# Nanobody mutations against a Borreliaceae cytosolic protein

The nanobody covered a mostly helical surface of its target, a cytosolic protein from Borreliaceae, where hydrophobic side chains lay among charged and polar ones. All structures and effects on binding were computed by a predictive model rather than measured.

Target sequence: MRQEKTSKMPFNKVVDRRLKVFWVIQKLQHNYFKNKKKYSLKNVVMMVNSILEKKGFKTVTKRTIQSDIKNFEEIGLLKTNFNPLGKNNGSFTYYIINKTLEKIANKAISKTYFIQKKKT

Starting nanobody: EVQLVESGGGLVQAGGSLGLSCSASGLTDSPPAEGWYRQAPGKQREFVARIYLVGDERYADTVKGRFTISRDNAKNTVYLQMNSLKPEDTAVYYCSSEQFLLNRYWGQGTLVTVSS

In silico complex, binder last:
Amino acid sequence: MRQEKTSKMPFNKVVDRRLKVFWVIQKLQHNYFKNKKKYSLKNVVMMVNSILEKKGFKTVTKRTIQSDIKNFEEIGLLKTNFNPLGKNNGSFTYYIINKTLEKIANKAISKTYFIQKKKT
Amino acid sequence: EVQLVESGGGLVQAGGSLGLSCSASGLTDSPPAEGWYRQAPGKQREFVARIYLVGDERYADTVKGRFTISRDNAKNTVYLQMNSLKPEDTAVYYCSSEQFLLNRYWGQGTLVTVSS
């Protein structure tokens, strides 16, 4: 049996969900900046819940996803930007991921999660 | 296993200064943020200061200008320098290590008492 000293995290439902939230936001942010495709918190919630359902998990509430996003804001990984295009046209919300932290986060997650997947 | 150990708490007179340390062990990745929180008797734990991996510090309004958070990367240690202490700063101070996908790790706390 191979020794995997770097794998110290058993499967954790919150970690798994937050990875999906982060991935969905990365995709939506990319599409917004590249293709000008606007999105909302509703889209994030729908996409995450779609992934959860396909994997056989129960869906989660909008509040749960908002809590995940709040945790990302608290650690500086992303910011919520409100009404970025102007006044009198309603509201528009999107997320700006810190590019330096994104690279560090992707590397850390890949290292930890990749090793865990190989063992399970 | 991740362990955070605070030190430097004690009794100090109002107007005085005290430095706290938080030594971390068992971390396998650099955390995006590290910080200090405090809890006074009968109150909820409250944010004091945070230092981010990419450089910016953040402080609670009640401590701005008096407290300074810093980090020694070689020692894996976070510090909180507390100046111009007031009796209302009396609390158990906890350090934290913020993770990318998990909730934070906490230390056991160190008591700071500021007397009149």

Numbering is sequential along each chain, without an antibody scheme. Initially, CDR1 and CDR2 reached target residues including Ile75, Leu101 and Ile104, while CDR3 extended to the target helix bearing Val15, Arg18 and Leu19. Each step mutated the best design so far and was compared with it.

## Step 1: Pro31Ile, Gln99His and Leu102Ile

The combination of Pro31Ile in CDR1 with Gln99His and Leu102Ile in CDR3 ranked worse and was dropped. Binder Leu102 had rested on target Val15, while the other two residues had made little contact. The mutant could not be placed reliably, leaving the cause open.

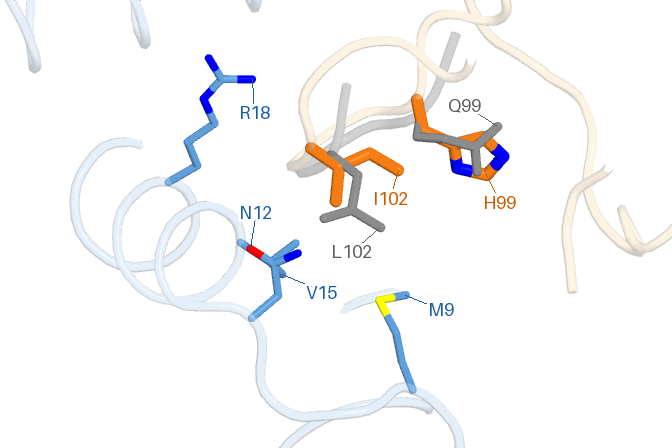
Leu102Ile and Gln99His, with old side chains in gray, new ones in orange and target residues, including Val15 and Arg18, in blue. Throughout, dashed lines are the polar contacts of just the one model drawn; a bond that most other predictions lack is treated as absent in the text.

## Step 2: Pro31Ile, Tyr52Asn and Leu53Ile

Pro31Ile with the CDR2 mutations Tyr52Asn and Leu53Ile was favored by the calculation, and all three were kept. Unlike proline, Ile31 packed against target Ile75, Leu101, Ile104 and Ala105 in a shifted pose. Asn52 retained a hydrogen bond to the target's Glu74 backbone, and Ile53 still touched target Leu101. Covering the hydrophobic patch plausibly helped, although no mutation was isolated.

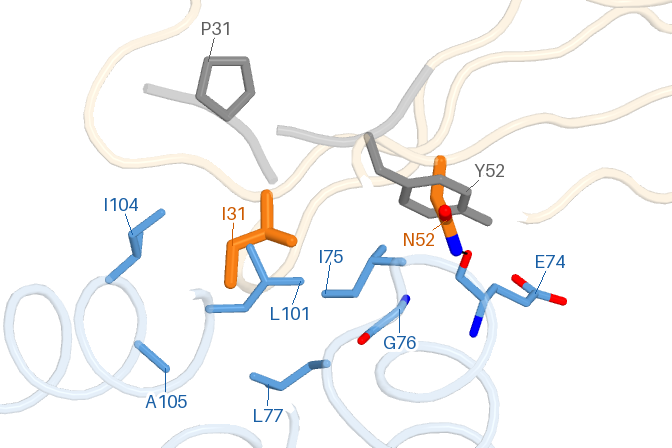
Tyr52Asn and Pro31Ile with target Glu74, Ile75, Leu101 and Ile104.

## Step 3: Asn52Asp

Asn52Asp ranked far worse and was discarded. Asparagine had bonded to the backbone of target Glu74, whereas the mutant had no reliable pose. Aspartate's side chain cannot donate a hydrogen bond, and its charge may have been repelled by that glutamate.

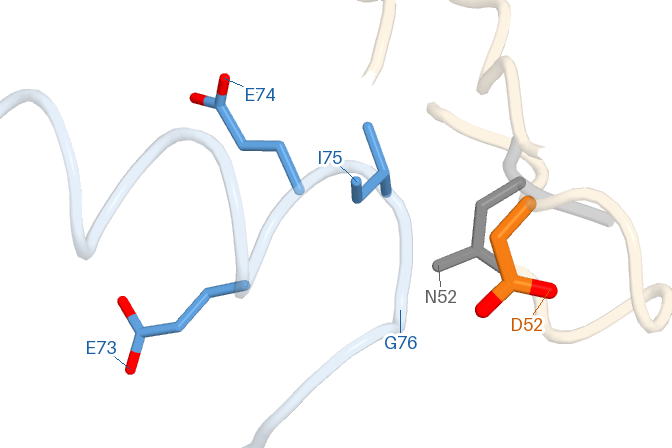
Asn52Asp with target Glu73, Glu74 and Ile75.

## Step 4: Glu98Val

Glu98Val in CDR3 was predicted to improve binding and was retained. Glutamate had hydrogen-bonded to target Asn71 but lay near the like-charged Glu74. Valine packed against both and against target Ile75, probably relieving repulsion. Binder Asn52 switched its bond to the target's Ile75 backbone.

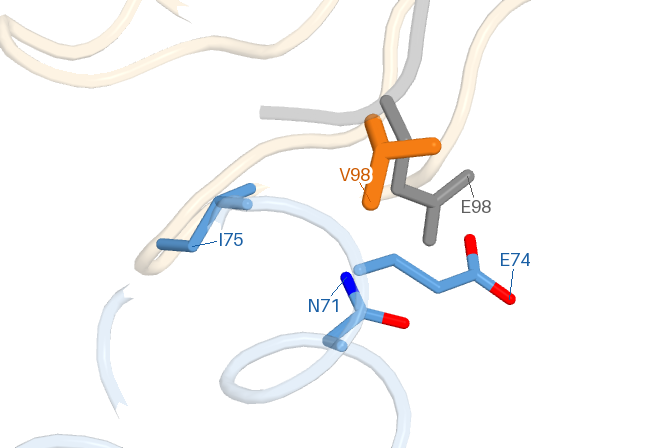
Glu98Val with target Asn71, Glu74 and Ile75.

## Step 5: Pro32Tyr

The predicted effect of Pro32Tyr in CDR1 was positive, and it was carried forward. Both residues only grazed target Ile75, so the contacts did not explain the gain.

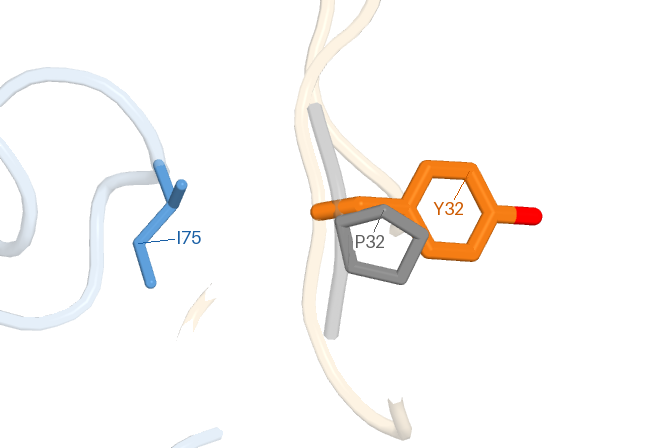
Pro32Tyr with target Ile75.

## Step 6: Asp56Asn

Asp56Asn in CDR2 was predicted to be harmless but brought no gain and was not kept. Neither residue made lasting contact with the target.

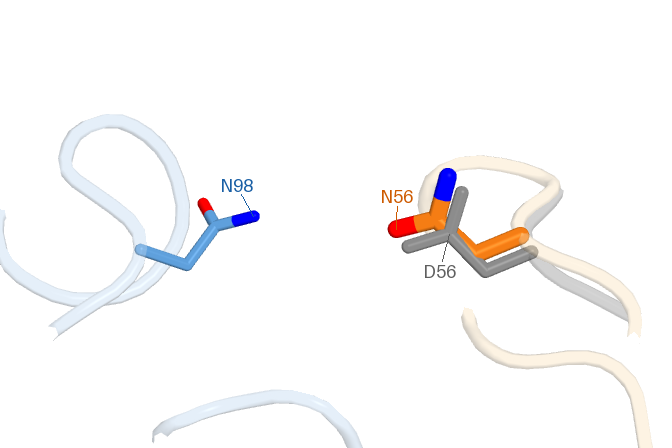
Asp56Asn with target Asn98.

## Step 7: Arg50Tyr, Phe100Thr and Arg104Tyr

Together, Arg50Tyr, Phe100Thr and Arg104Tyr were strongly disfavored by the calculation and rejected. Phe100 in CDR3 had nestled among target Phe22, Phe72, Ile75, Leu77 and Ala105; the small, polar threonine reached only Ile104. The arginines' bonds to target Glu74 also disappeared, and the pose moved. Any of these losses could have mattered.

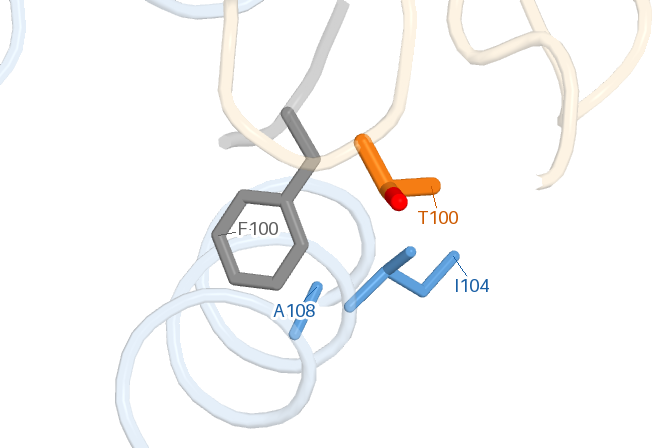
Phe100Thr with target Ile104 and Ala108, the old binder laid onto the new pose.

## Step 8: Ile31Leu, Val98Leu and Gln99Glu

Ile31Leu, Val98Leu and Gln99Glu had a negative predicted effect and were dropped. The leucines preserved similar packing, but binder position 99 lost its backbone hydrogen bonds to target Arg18 and Asn71. Binder Phe100 also left target Phe22 and Ile75, suggesting a less well seated CDR3.

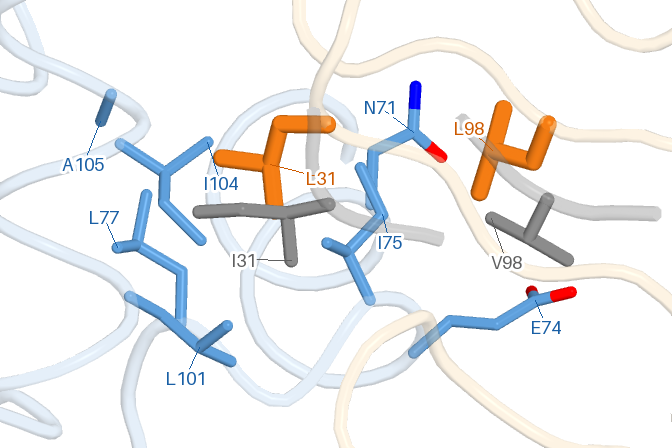
Ile31Leu and Val98Leu with target Asn71, Ile75 and Leu101.

## Step 9: Leu101Ile

Leu101Ile in the binder's CDR3 was predicted to impair binding, so leucine stayed. Isoleucine kept contact with target Val15 and Leu19 but not Arg18. Branching nearer the backbone may have fitted this helix less well.

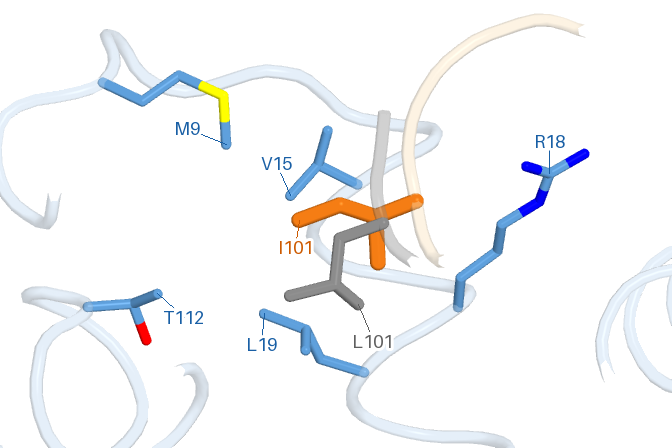
Leu101Ile with target Val15, Arg18 and Leu19.

## Step 10: Ile31Val, Asn52Asp and Val54Leu

The design with Ile31Val, Asn52Asp and Val54Leu ranked far worse and was set aside. The shorter Val31 lost the hydrophobic patch, Asp52 lacked the bond to target Ile75, and Leu54 touched target Thr100 and Ile104 instead of Leu101. Given step 3, aspartate alone might have accounted for the drop.

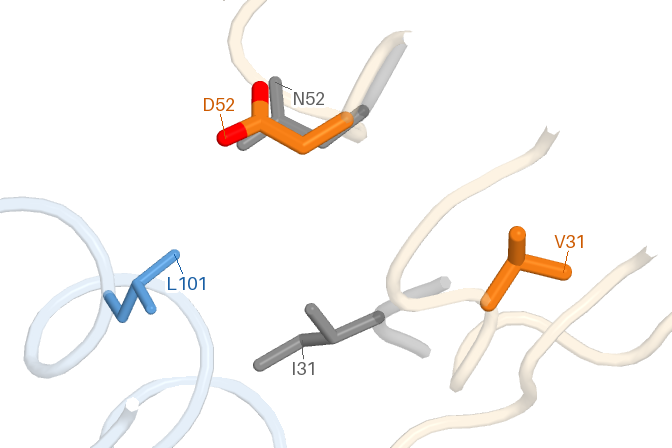
Ile31Val and Asn52Asp with target Leu101, the old binder laid onto the new pose.

## Step 11: Phe100Leu and Asn103Leu

Phe100Leu with Asn103Leu was predicted to be very harmful and was rejected. In an altered pose, binder Leu100 met only target Ala108, while Leu103 settled on target Val14. Binder Ile31 also lost packing. Hydrophobicity without the aromatic ring seemed insufficient at position 100, though the paired mutation may have contributed.

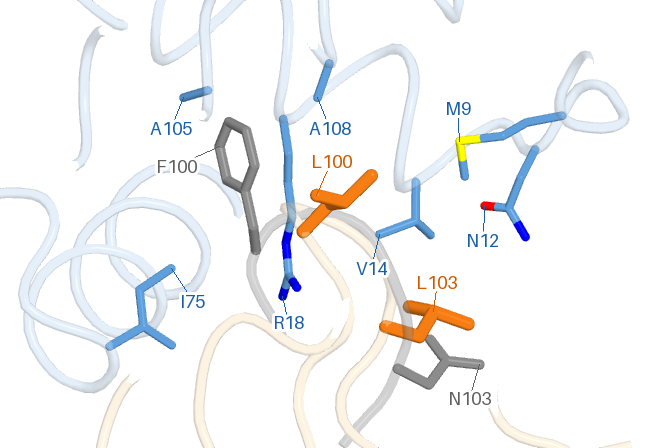
Phe100Leu and Asn103Leu with target Val14, Ala105 and Ala108.

## Step 12: Ala33Leu, Leu101Thr and Leu102Gln

The calculation strongly disfavored Ala33Leu, Leu101Thr and Leu102Gln as a group, and none was kept. Binder Thr101 set a polar group against target Val15 and Leu19, while Gln102 preserved a backbone bond to target Arg18. The larger Leu33 reached target Glu74, and CDR2 lost its hydrogen bonds in that area. Both crowding and poorer hydrophobic packing were possible causes.

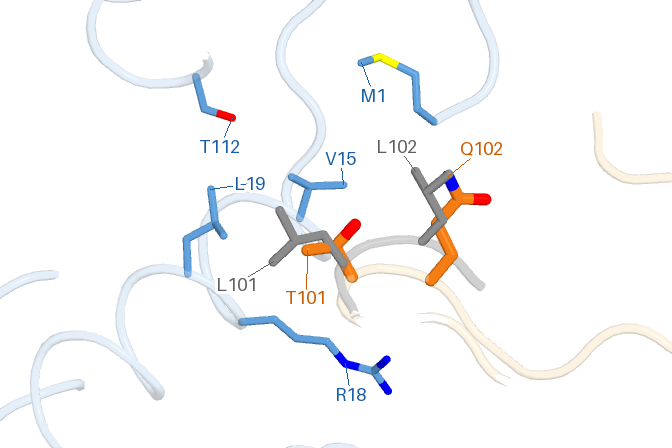
Leu101Thr and Leu102Gln with target Val15, Arg18 and Leu19.

## Step 13: Leu102Thr

Leu102Thr ranked about the same and was not adopted. Both residues bonded to target Arg18 through their backbone, which probably made the side chain unimportant.

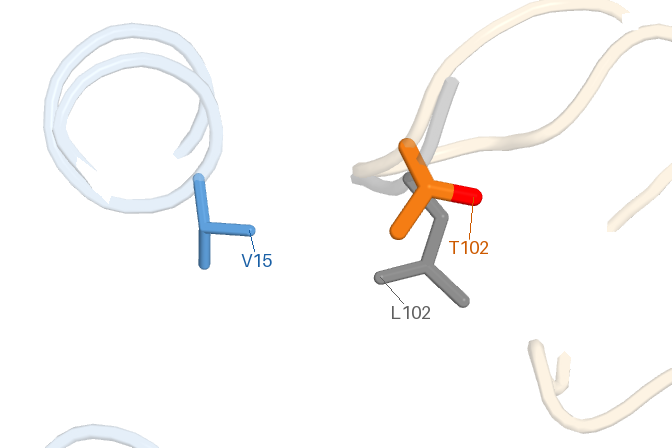
Leu102Thr with target Val15.

## Step 14: Ile31Trp

The predicted effect of Ile31Trp was strongly negative, and isoleucine remained. Packing against target Ile75, Leu101, Ile104 and Ala105 vanished at this position as the binder shifted. Tryptophan was probably too bulky for the patch.

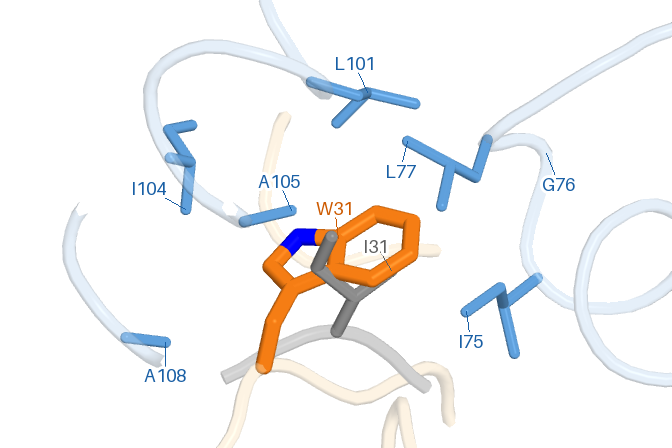
Ile31Trp with target Ile75, Leu101, Ile104 and Ala105.

## Step 15: Gln99His and Asn103Pro

Gln99His with Asn103Pro was predicted to be helpful, and both were kept. His99 retained the backbone bond to target Arg18 but not to Asn71, and Pro103 lost a marginal contact with target Val14. Proline may have stiffened CDR3, but the contacts offered no explanation.

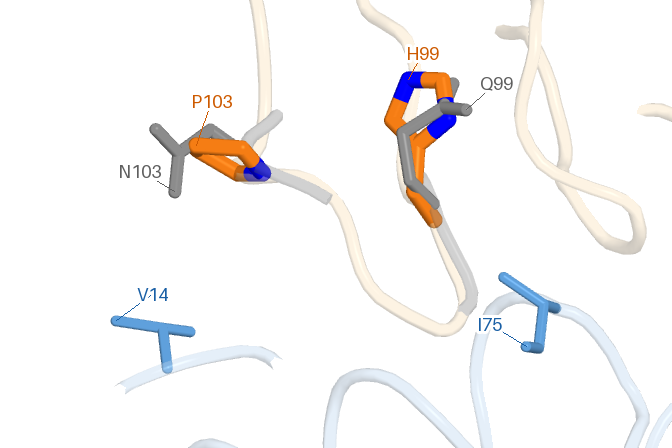
Gln99His and Asn103Pro with target Val14 and Ile75.

## Step 16: Val98Leu and Leu102Thr

Val98Leu with Leu102Thr ranked worse and was discarded. Valine had touched target Asn71, Glu74 and Ile75, whereas leucine met only Glu74. Binder Thr102 kept its backbone bond and had been neutral earlier, making the larger residue at position 98 the likelier cause.

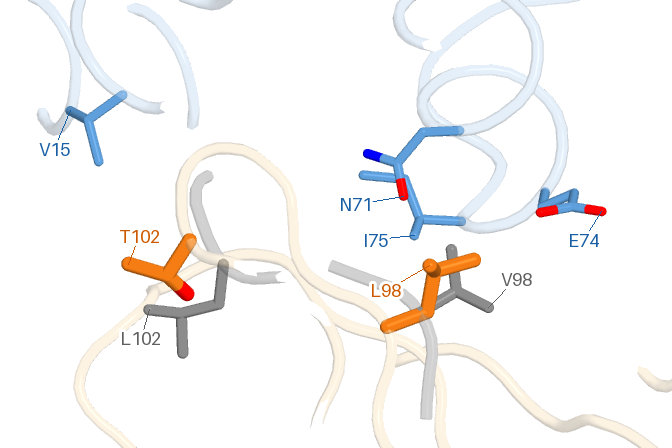
Val98Leu and Leu102Thr with target Val15, Asn71, Glu74 and Ile75.

## Step 17: Val98Leu and His99Arg

Val98Leu with His99Arg was predicted to impair binding and was dropped. Leu98 lost target Asn71, Arg99 moved its backbone bond from target Arg18 to Asn71, and binder Phe100 also released Arg18. Every design with Leu98 had ranked worse, suggesting a size preference, although that mutation was never tested alone.

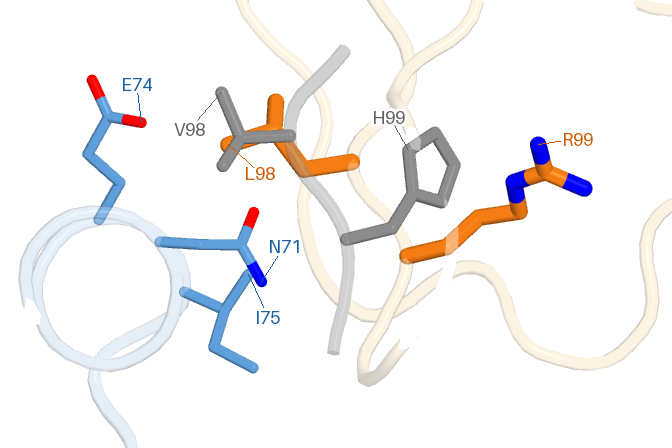
Val98Leu and His99Arg with target Asn71, Glu74 and Ile75.

## Step 18: Phe100Tyr

Phe100Tyr ranked far worse and was rejected. Tyrosine gained a hydrogen bond to the target's Ala105 backbone but lost target Leu19, Phe22 and Ile109, and its own backbone bond moved from target Arg18 to Asn71. The added hydroxyl apparently kept the ring from seating in this nonpolar pocket.

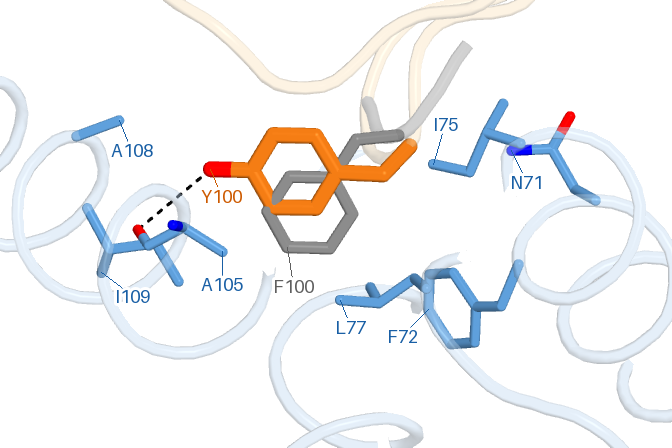
Phe100Tyr with target Phe72, Leu77, Ala105 and Ile109.

## The final design

The best design came from step 15 and carried Pro31Ile, Pro32Tyr, Tyr52Asn, Leu53Ile, Glu98Val, Gln99His and Asn103Pro. It ranked far better than the start, with a confidently predicted interface.

Final nanobody: EVQLVESGGGLVQAGGSLGLSCSASGLTDSIYAEGWYRQAPGKQREFVARINIVGDERYADTVKGRFTISRDNAKNTVYLQMNSLKPEDTAVYYCSSVHFLLPRYWGQGTLVTVSS

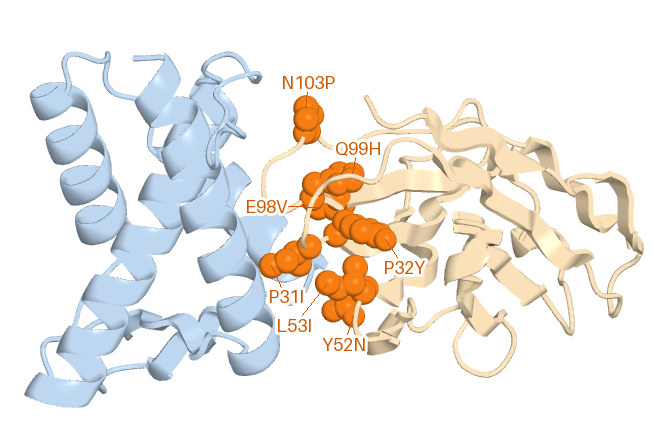
The final complex, with the target pale blue, the binder pale orange and side chains that differ from the start as orange spheres.

## What this target wants from a binder

The predictions favored closely fitted hydrophobic side chains on the binder. These were phenylalanine at 100 for the pocket around target Phe22, Phe72 and Leu77, isoleucine at 31 for the patch around target Ile75 and Ile104, and leucine at 101 against target Val15 and Leu19.

Around target Glu74 and Ile75, they favored a small, uncharged valine at binder position 98 and a hydrogen-bonding asparagine at 52. Binder Arg50 and Arg104 supplied salt bridges to that glutamate, though neither was tested alone. The CDR3 backbone held target Arg18, and binder positions 56 and 102 tolerated the single changes tried.

The predictions argued against acidic residues at binder positions 52 and 98, tryptophan at 31, isoleucine at 101, probably leucine at 98, and every tested replacement of Phe100, even one that added only a hydroxyl.